Researcher: This site asks a binder to satisfy charged side chains, backbone hydrogen-bonding groups and hydrophobic patches, spread over strands, helices and loops. It belongs to a putative bacterial pterin-4-alpha-carbinolamine dehydratase, and the binder is a nanobody, numbered sequentially along its chain.

Target: MQKLNLTQIKKDLNDLPGWDFTNESIHKDLSFDSYLDGIAFVSQLAIKAEEHNHHPDLTVGWCKVGVTFTTHDAGGVTANDIIMAKEVEQILNE

Starting nanobody: QVQLVESGGGLAQAGGSLRLSCAASGRTRAKLNMAWFRQPPGKEREFVAAGDWSEGSTYYADSVKGRFTISRDNAKNTVYLQMNSLKPEDTAVYYCAAVNGTWSSSENQYQYWGQGTQVTVSS

Here is the predicted structure of the unmutated complex.
Amino acid sequence: MQKLNLTQIKKDLNDLPGWDFTNESIHKDLSFDSYLDGIAFVSQLAIKAEEHNHHPDLTVGWCKVGVTFTTHDAGGVTANDIIMAKEVEQILNE
Amino acid sequence: QVQLVESGGGLAQAGGSLRLSCAASGRTRAKLNMAWFRQPPGKEREFVAAGDWSEGSTYYADSVKGRFTISRDNAKNTVYLQMNSLKPEDTAVYYCAAVNGTWSSSENQYQYWGQGTQVTVSS
């Protein structure tokens, strides 16, 4: 996967509300009613990450989860990162 | 999956008050941050107010600070906009918006939108 330029990233993020582009990565912060709801979300995302062989960096705090995607081999955001952000949105709407 | 329905719009005199409500139905796995936007006649839609659910903070456009108050009733899954000291310039269609992510003053960061409610302030 090739690194996307800024114009393409902005275009893709128009369909991904709540995702920011910074530091060659895309990121979304989420809050939950309970700590365990956040852990359940992470577990479901982990399954999708294994299926796609493309994994997020995660922060897990008190009722909060931060999700970051980047493609290290490309030095930035690729279409795989955008695909995974879409998987996050599907999990959130399930 | 989430539907937003605004209510409480109508006609007010300058200096008067109105209270808008936005009821959210449906669910997402993460909490929603909610905001109010407005579209004055013939102008672009603009940010009014937002609540940051996770931090308990509120944010306001400069033009409404001190006059408008956003609040939330978690039990009813409803957000409110108390509009005091109304001015003719506040005339607009008011929209409720929501996102399962951090708040923003940019409308393109919001995933769910209501139909809008008209507020008209006469001089």

Modeller: All structures and effects on binding here are computed rather than measured, and may be mistaken.

Researcher: What does T28->I + K31->F do in CDR1?

Modeller: This candidate comes out far behind the start in the prediction. Binder T28 only grazes target L92 and N93, but K31 pairs its backbone with target S31 and rests against S31, F32 and D33. With both made hydrophobic, no reliable pose emerges, and neither substitution can be blamed alone.

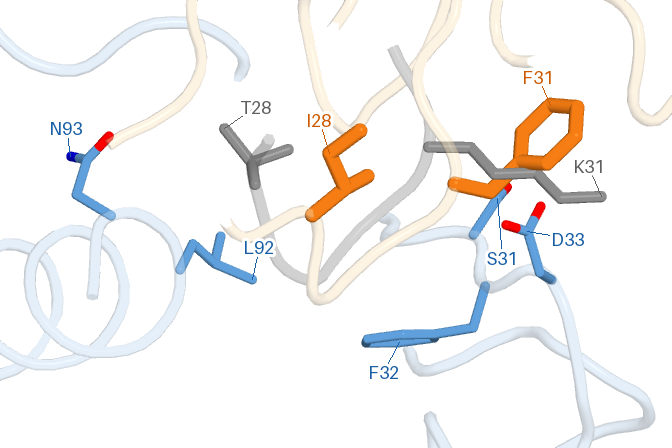
T28->I + K31->F near target S31, F32, D33, L92 and N93, with old side chains gray, new ones orange and target residues blue. Only one of the repeated predictions is pictured each time, with dashes for its possible hydrogen bonds; the text counts only contacts that most of the models share.

Researcher: And K31->P + G101->S, in CDR1 and CDR3?

Modeller: Predicted binding is far weaker, again without a dependable pose. Proline lacks a backbone NH, which could disturb the pairing with target S31. Serine adds a side chain where glycine skims target K28 and D29. Either might be responsible.

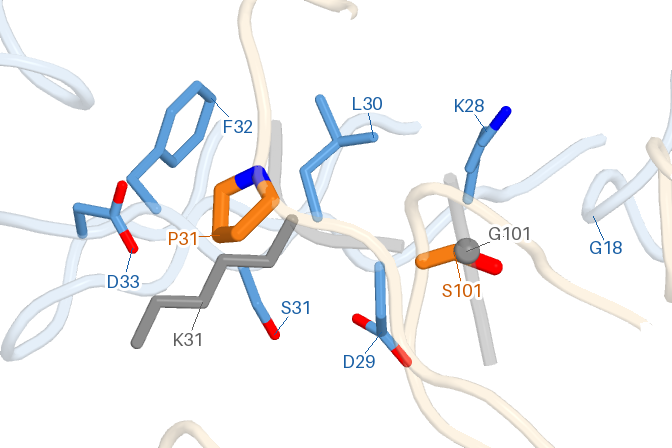
K31->P + G101->S near target K28, D29, S31 and F32.

Researcher: What about N100->K + T102->G in CDR3?

Modeller: The pair is predicted to bind far more tightly and becomes the running best. Position 100 keeps its backbone hydrogen bond to target K28, while its side chain switches from K28 to N93. T102 hardly meets target D29, whereas glycine bonds to it backbone to backbone, perhaps by letting the loop approach. The credit is shared. The gain comes despite binder D52 and E55 nearing the like-charged D29, and the loss of hydrogen bonds from binder R29 to L92 and Y112 to N93.

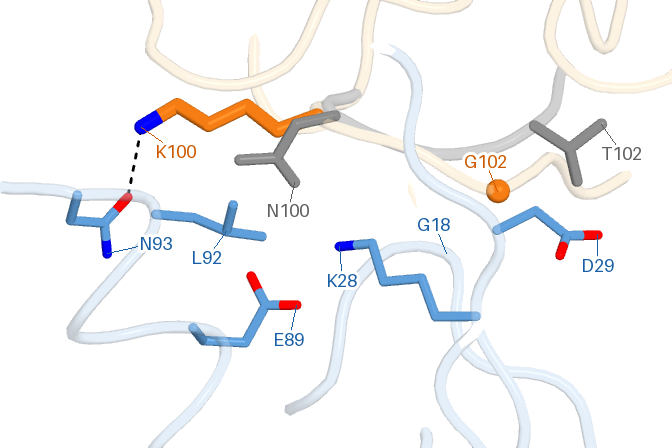
N100->K + T102->G near target K28, D29 and N93.

Researcher: How does V99->I fare in CDR3?

Modeller: It comes out about level in the prediction and is not kept. Both side chains lie against target P17, so the extra carbon seems to add little.

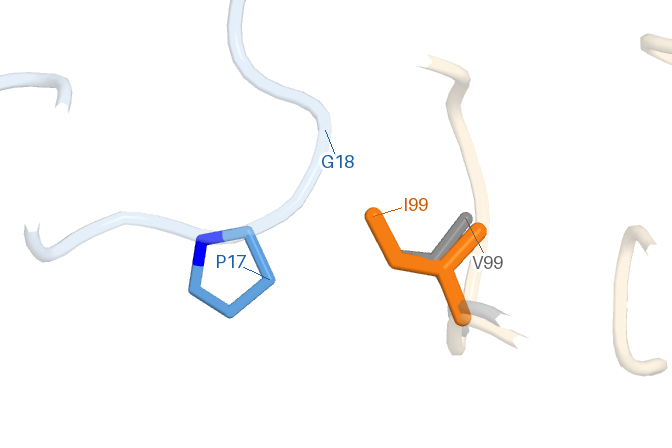
V99->I near target P17 and G18.

Researcher: And K100->Q + Q109->A, also in CDR3?

Modeller: Predicted binding hardly moves, so the running best stands. Glutamine at 100 keeps the bonds to target K28 and N93, and adds packing and a hydrogen bond with L92. Binder Q109 had bonded to the backbone of target L13 and G18; alanine holds only G18, through its own backbone. Gains and losses may cancel.

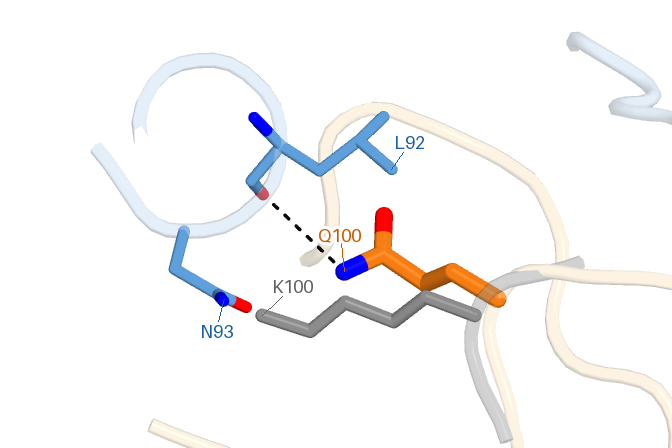
K100->Q near target L92 and N93.

Researcher: What happens with R29->K in CDR1?

Modeller: The prediction is essentially unchanged, and arginine stays. Lysine preserves the hydrogen bond to target Q44, the packing on I91 and L92 and the salt bridge with E94. It loses the bond to the I91 backbone, apparently at little cost.

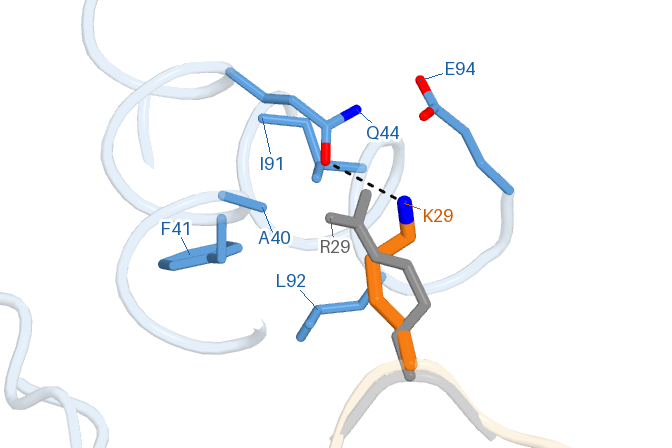
R29->K near target Q44, I91, L92 and E94.

Researcher: And R29->M + K100->Y?

Modeller: That candidate falls far behind in the prediction and has no credible pose. Methionine cannot form the salt bridge to target E94, and tyrosine puts a bulky ring where lysine reaches N93. Both are plausible causes, but they are not separated.

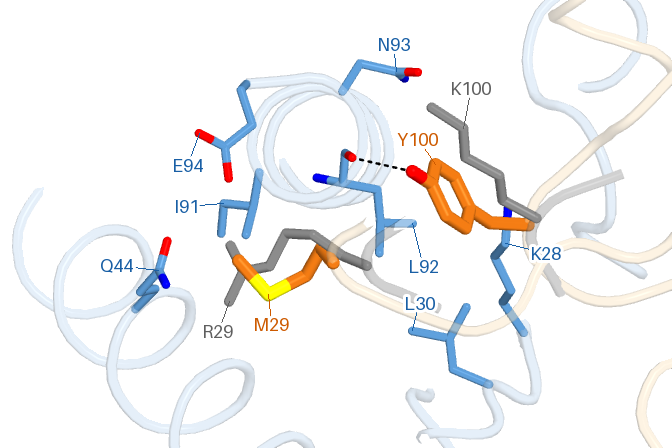
R29->M + K100->Y near target K28, Q44, N93 and E94.

Researcher: What about E55->K + V99->I, in CDR2 and CDR3?

Modeller: Together they are predicted to strengthen binding, and both enter the running best. Binder E55 sat near target D29, acid against acid. Lysine packs against D29 and forms salt bridges with it and D20. I99 still rests on P17 and made no difference alone, so the charge reversal probably supplies the gain.

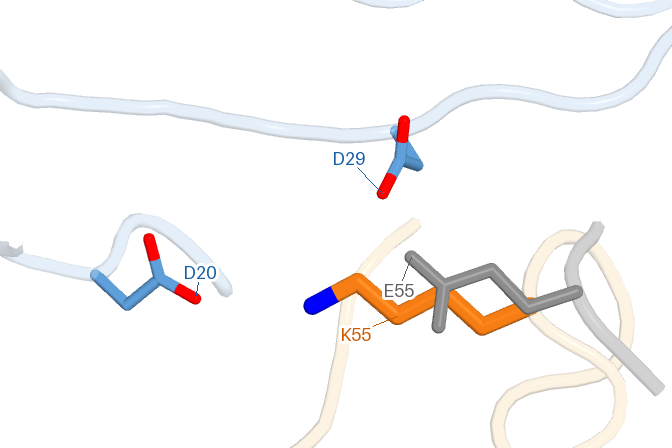
E55->K near target D20 and D29.

Researcher: And S54->T in CDR2?

Modeller: It comes out ahead in the prediction and is carried forward. Serine touches target D29 and bonds through its backbone to K64. Threonine keeps both, adds packing on L30 and K64, and hydrogen-bonds to S31. Its methyl may fill space and orient the hydroxyl. Binder K55 loses its salt bridge with D29, so that bond seems dispensable.

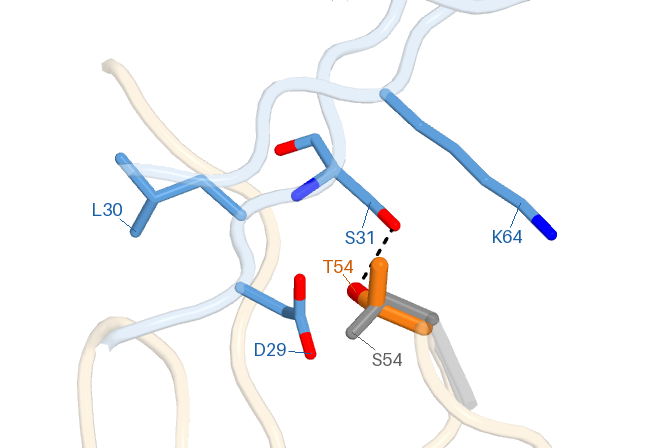
S54->T near target D29, L30, S31 and K64.

Researcher: What does E107->P do in CDR3?

Modeller: It leaves predicted binding about the same and is not adopted. Neither residue makes lasting contact with the target.

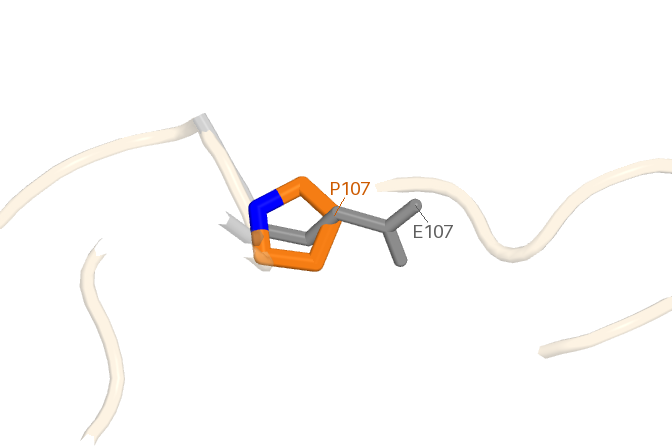
E107->P, with no target residue close enough to be drawn.

Researcher: And Q111->V in the same loop?

Modeller: This candidate is predicted to bind more weakly and is set aside. Both residues lie on target P17, so the local contact does not explain it. Farther off, binder A30 and T54 lose touch with target L30, and T54 with the S31 backbone, which may reflect a shifted pose.

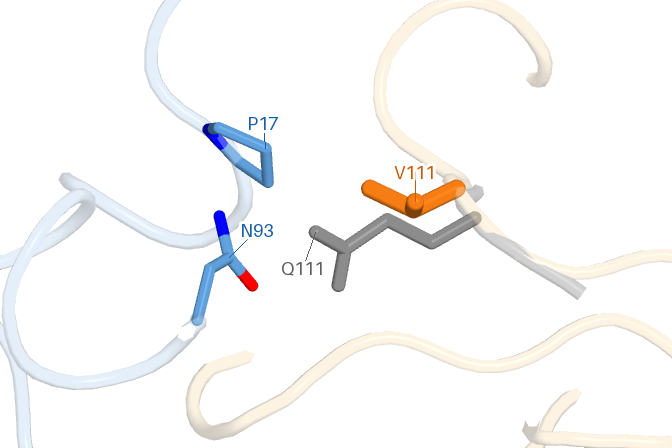
Q111->V near target P17 and N93.

Researcher: How about Q109->V?

Modeller: Valine is predicted to weaken binding greatly. It keeps glutamine's packing on target P17 but loses the hydrogen bonds to the L13 and G18 backbone. Alanine, tolerated in its earlier pairing, still held G18, so losing that link may matter.

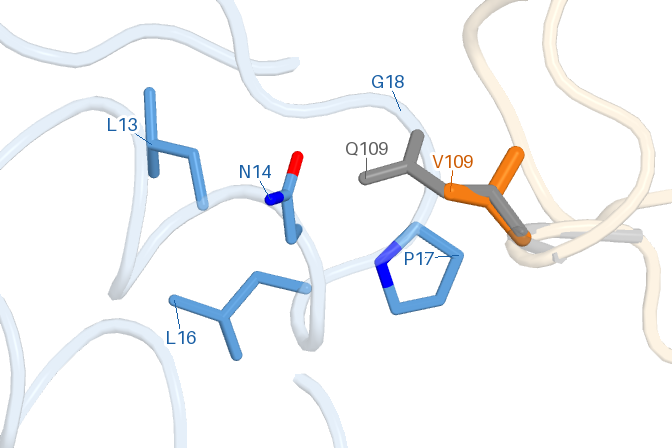
Q109->V near target L13, P17 and G18.

Researcher: And T54->S + K55->M in CDR2?

Modeller: The pair comes out behind in the prediction. Serine gives up the hydrogen bonds to target S31 and the packing on L30 and K64. Methionine lies on D29 as lysine does, but without a charge. The earlier gain from threonine suggests its removal contributes; methionine's share is unknown.

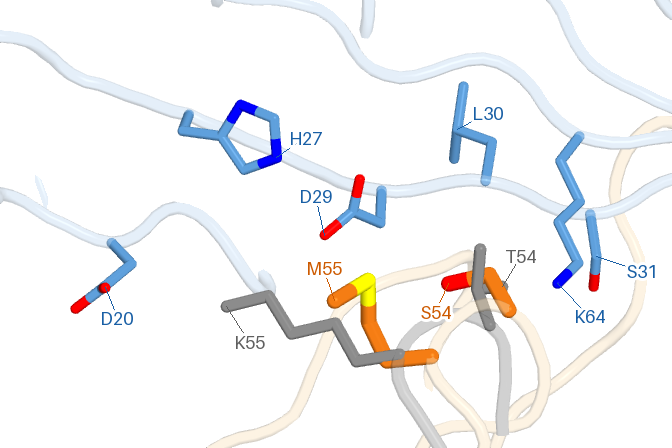
T54->S + K55->M near target D29, L30, S31 and K64.

Researcher: What about G102->L in CDR3?

Modeller: Predicted binding drops sharply, and no trustworthy pose remains. Glycine just brushes target G18, K28 and D29. Leucine may crowd that spot or disfavor a loop shape that glycine allows.

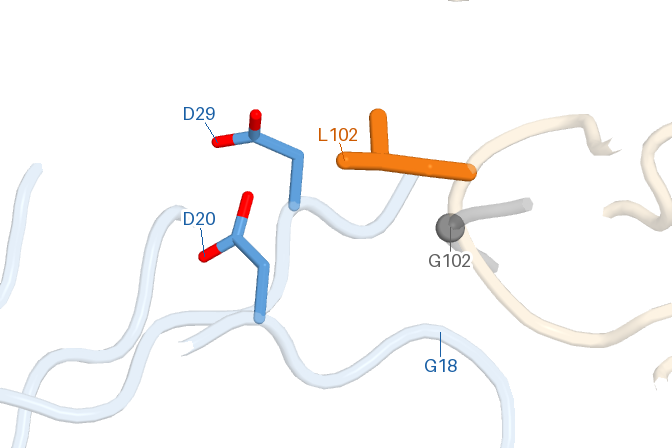
G102->L near target G18, D20 and D29.

Researcher: And M34->N in CDR1?

Modeller: It is predicted to bind more tightly and becomes the running best. Neither residue touches the target consistently, so contacts offer no explanation. An indirect effect on the loops is possible.

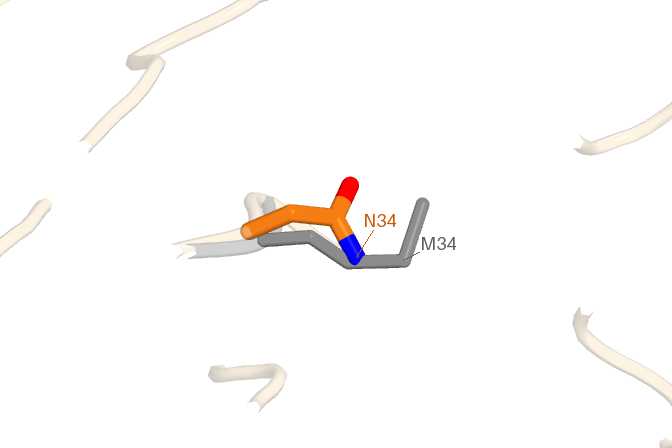
M34->N, with no target residue near enough to be shown.

Researcher: What does Q109->R do?

Modeller: Arginine comes out far behind in the prediction. It keeps a hydrogen bond to the target L13 backbone, adds one to the L16 backbone and packs on N14, but leaves P17 and G18. As with valine, the G18 link is gone, and the new contacts apparently do not replace it.

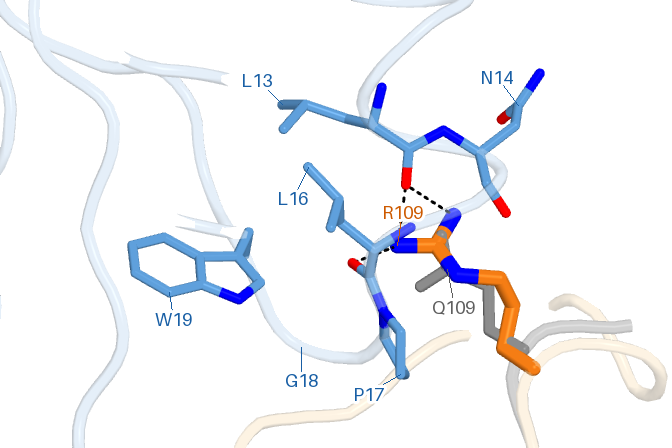
Q109->R near target L13, N14, L16, P17 and G18.

Researcher: And I99->L + G101->S in CDR3?

Modeller: They are predicted to weaken binding severely, with no convincing pose. Leucine changes the branching of the side chain on target P17, while serine adds bulk where glycine skirts P17, G18 and K28 to L30. G101->S appears in both this and an earlier unfavorable pair, which makes it suspect, though it is never tested alone.

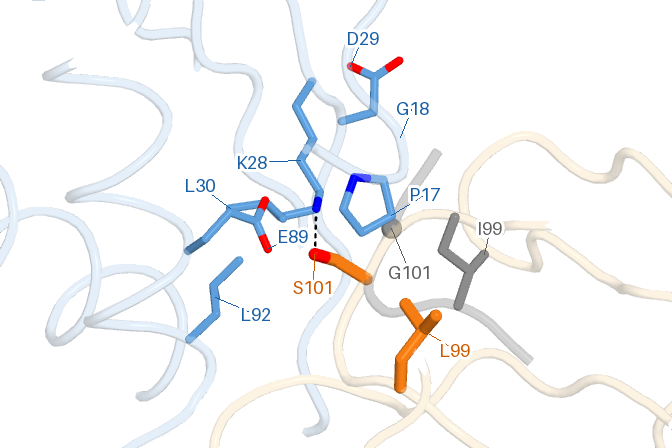
I99->L + G101->S near target P17, G18, K28, D29 and L30.

Researcher: Which design is best overall?

Modeller: The one carrying M34->N + S54->T + E55->K + V99->I + N100->K + T102->G. It comes out far ahead of the start in the prediction, with a confidently modelled interface.

Final nanobody: QVQLVESGGGLAQAGGSLRLSCAASGRTRAKLNNAWFRQPPGKEREFVAAGDWTKGSTYYADSVKGRFTISRDNAKNTVYLQMNSLKPEDTAVYYCAAIKGGWSSSENQYQYWGQGTQVTVSS

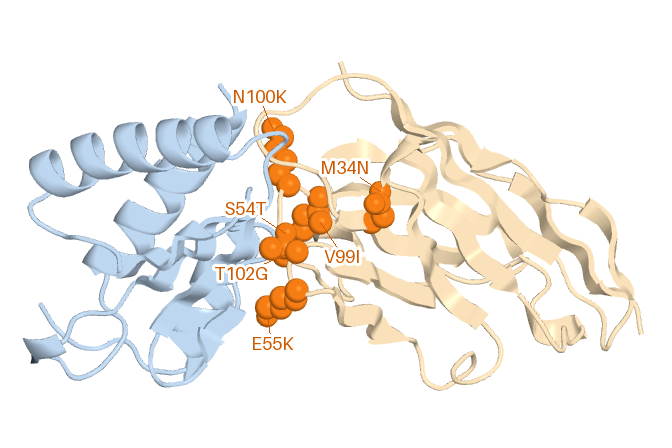
The whole final complex, with the target pale blue, the binder pale orange and side chains that differ from the start as orange spheres.

Researcher: So what does this target want from a binder?

Modeller: In CDR1, the predictions favor a long, positive side chain at 29, reaching target Q44 and E94, with A30 on F32 and K31 pairing its backbone with S31. They also favor asparagine at 34, for unclear reasons. In CDR2, they favor threonine at 54, bonding to target S31 and K64, and lysine rather than an acid at 55, beside D29.

In CDR3, they favor valine or isoleucine at 99 and glutamine at 111, both on target P17. Position 100 suits lysine, or possibly glutamine, linking K28 and N93. Glycines are preferred at 101 and 102, and glutamine at 109 holds the L13 and G18 backbone.

They argue against leucine at 102, valine or arginine at 109, and valine at 111. On evidence from paired substitutions only, they also discourage serine at 101, phenylalanine or proline at 31, and methionine at 29 with tyrosine at 100.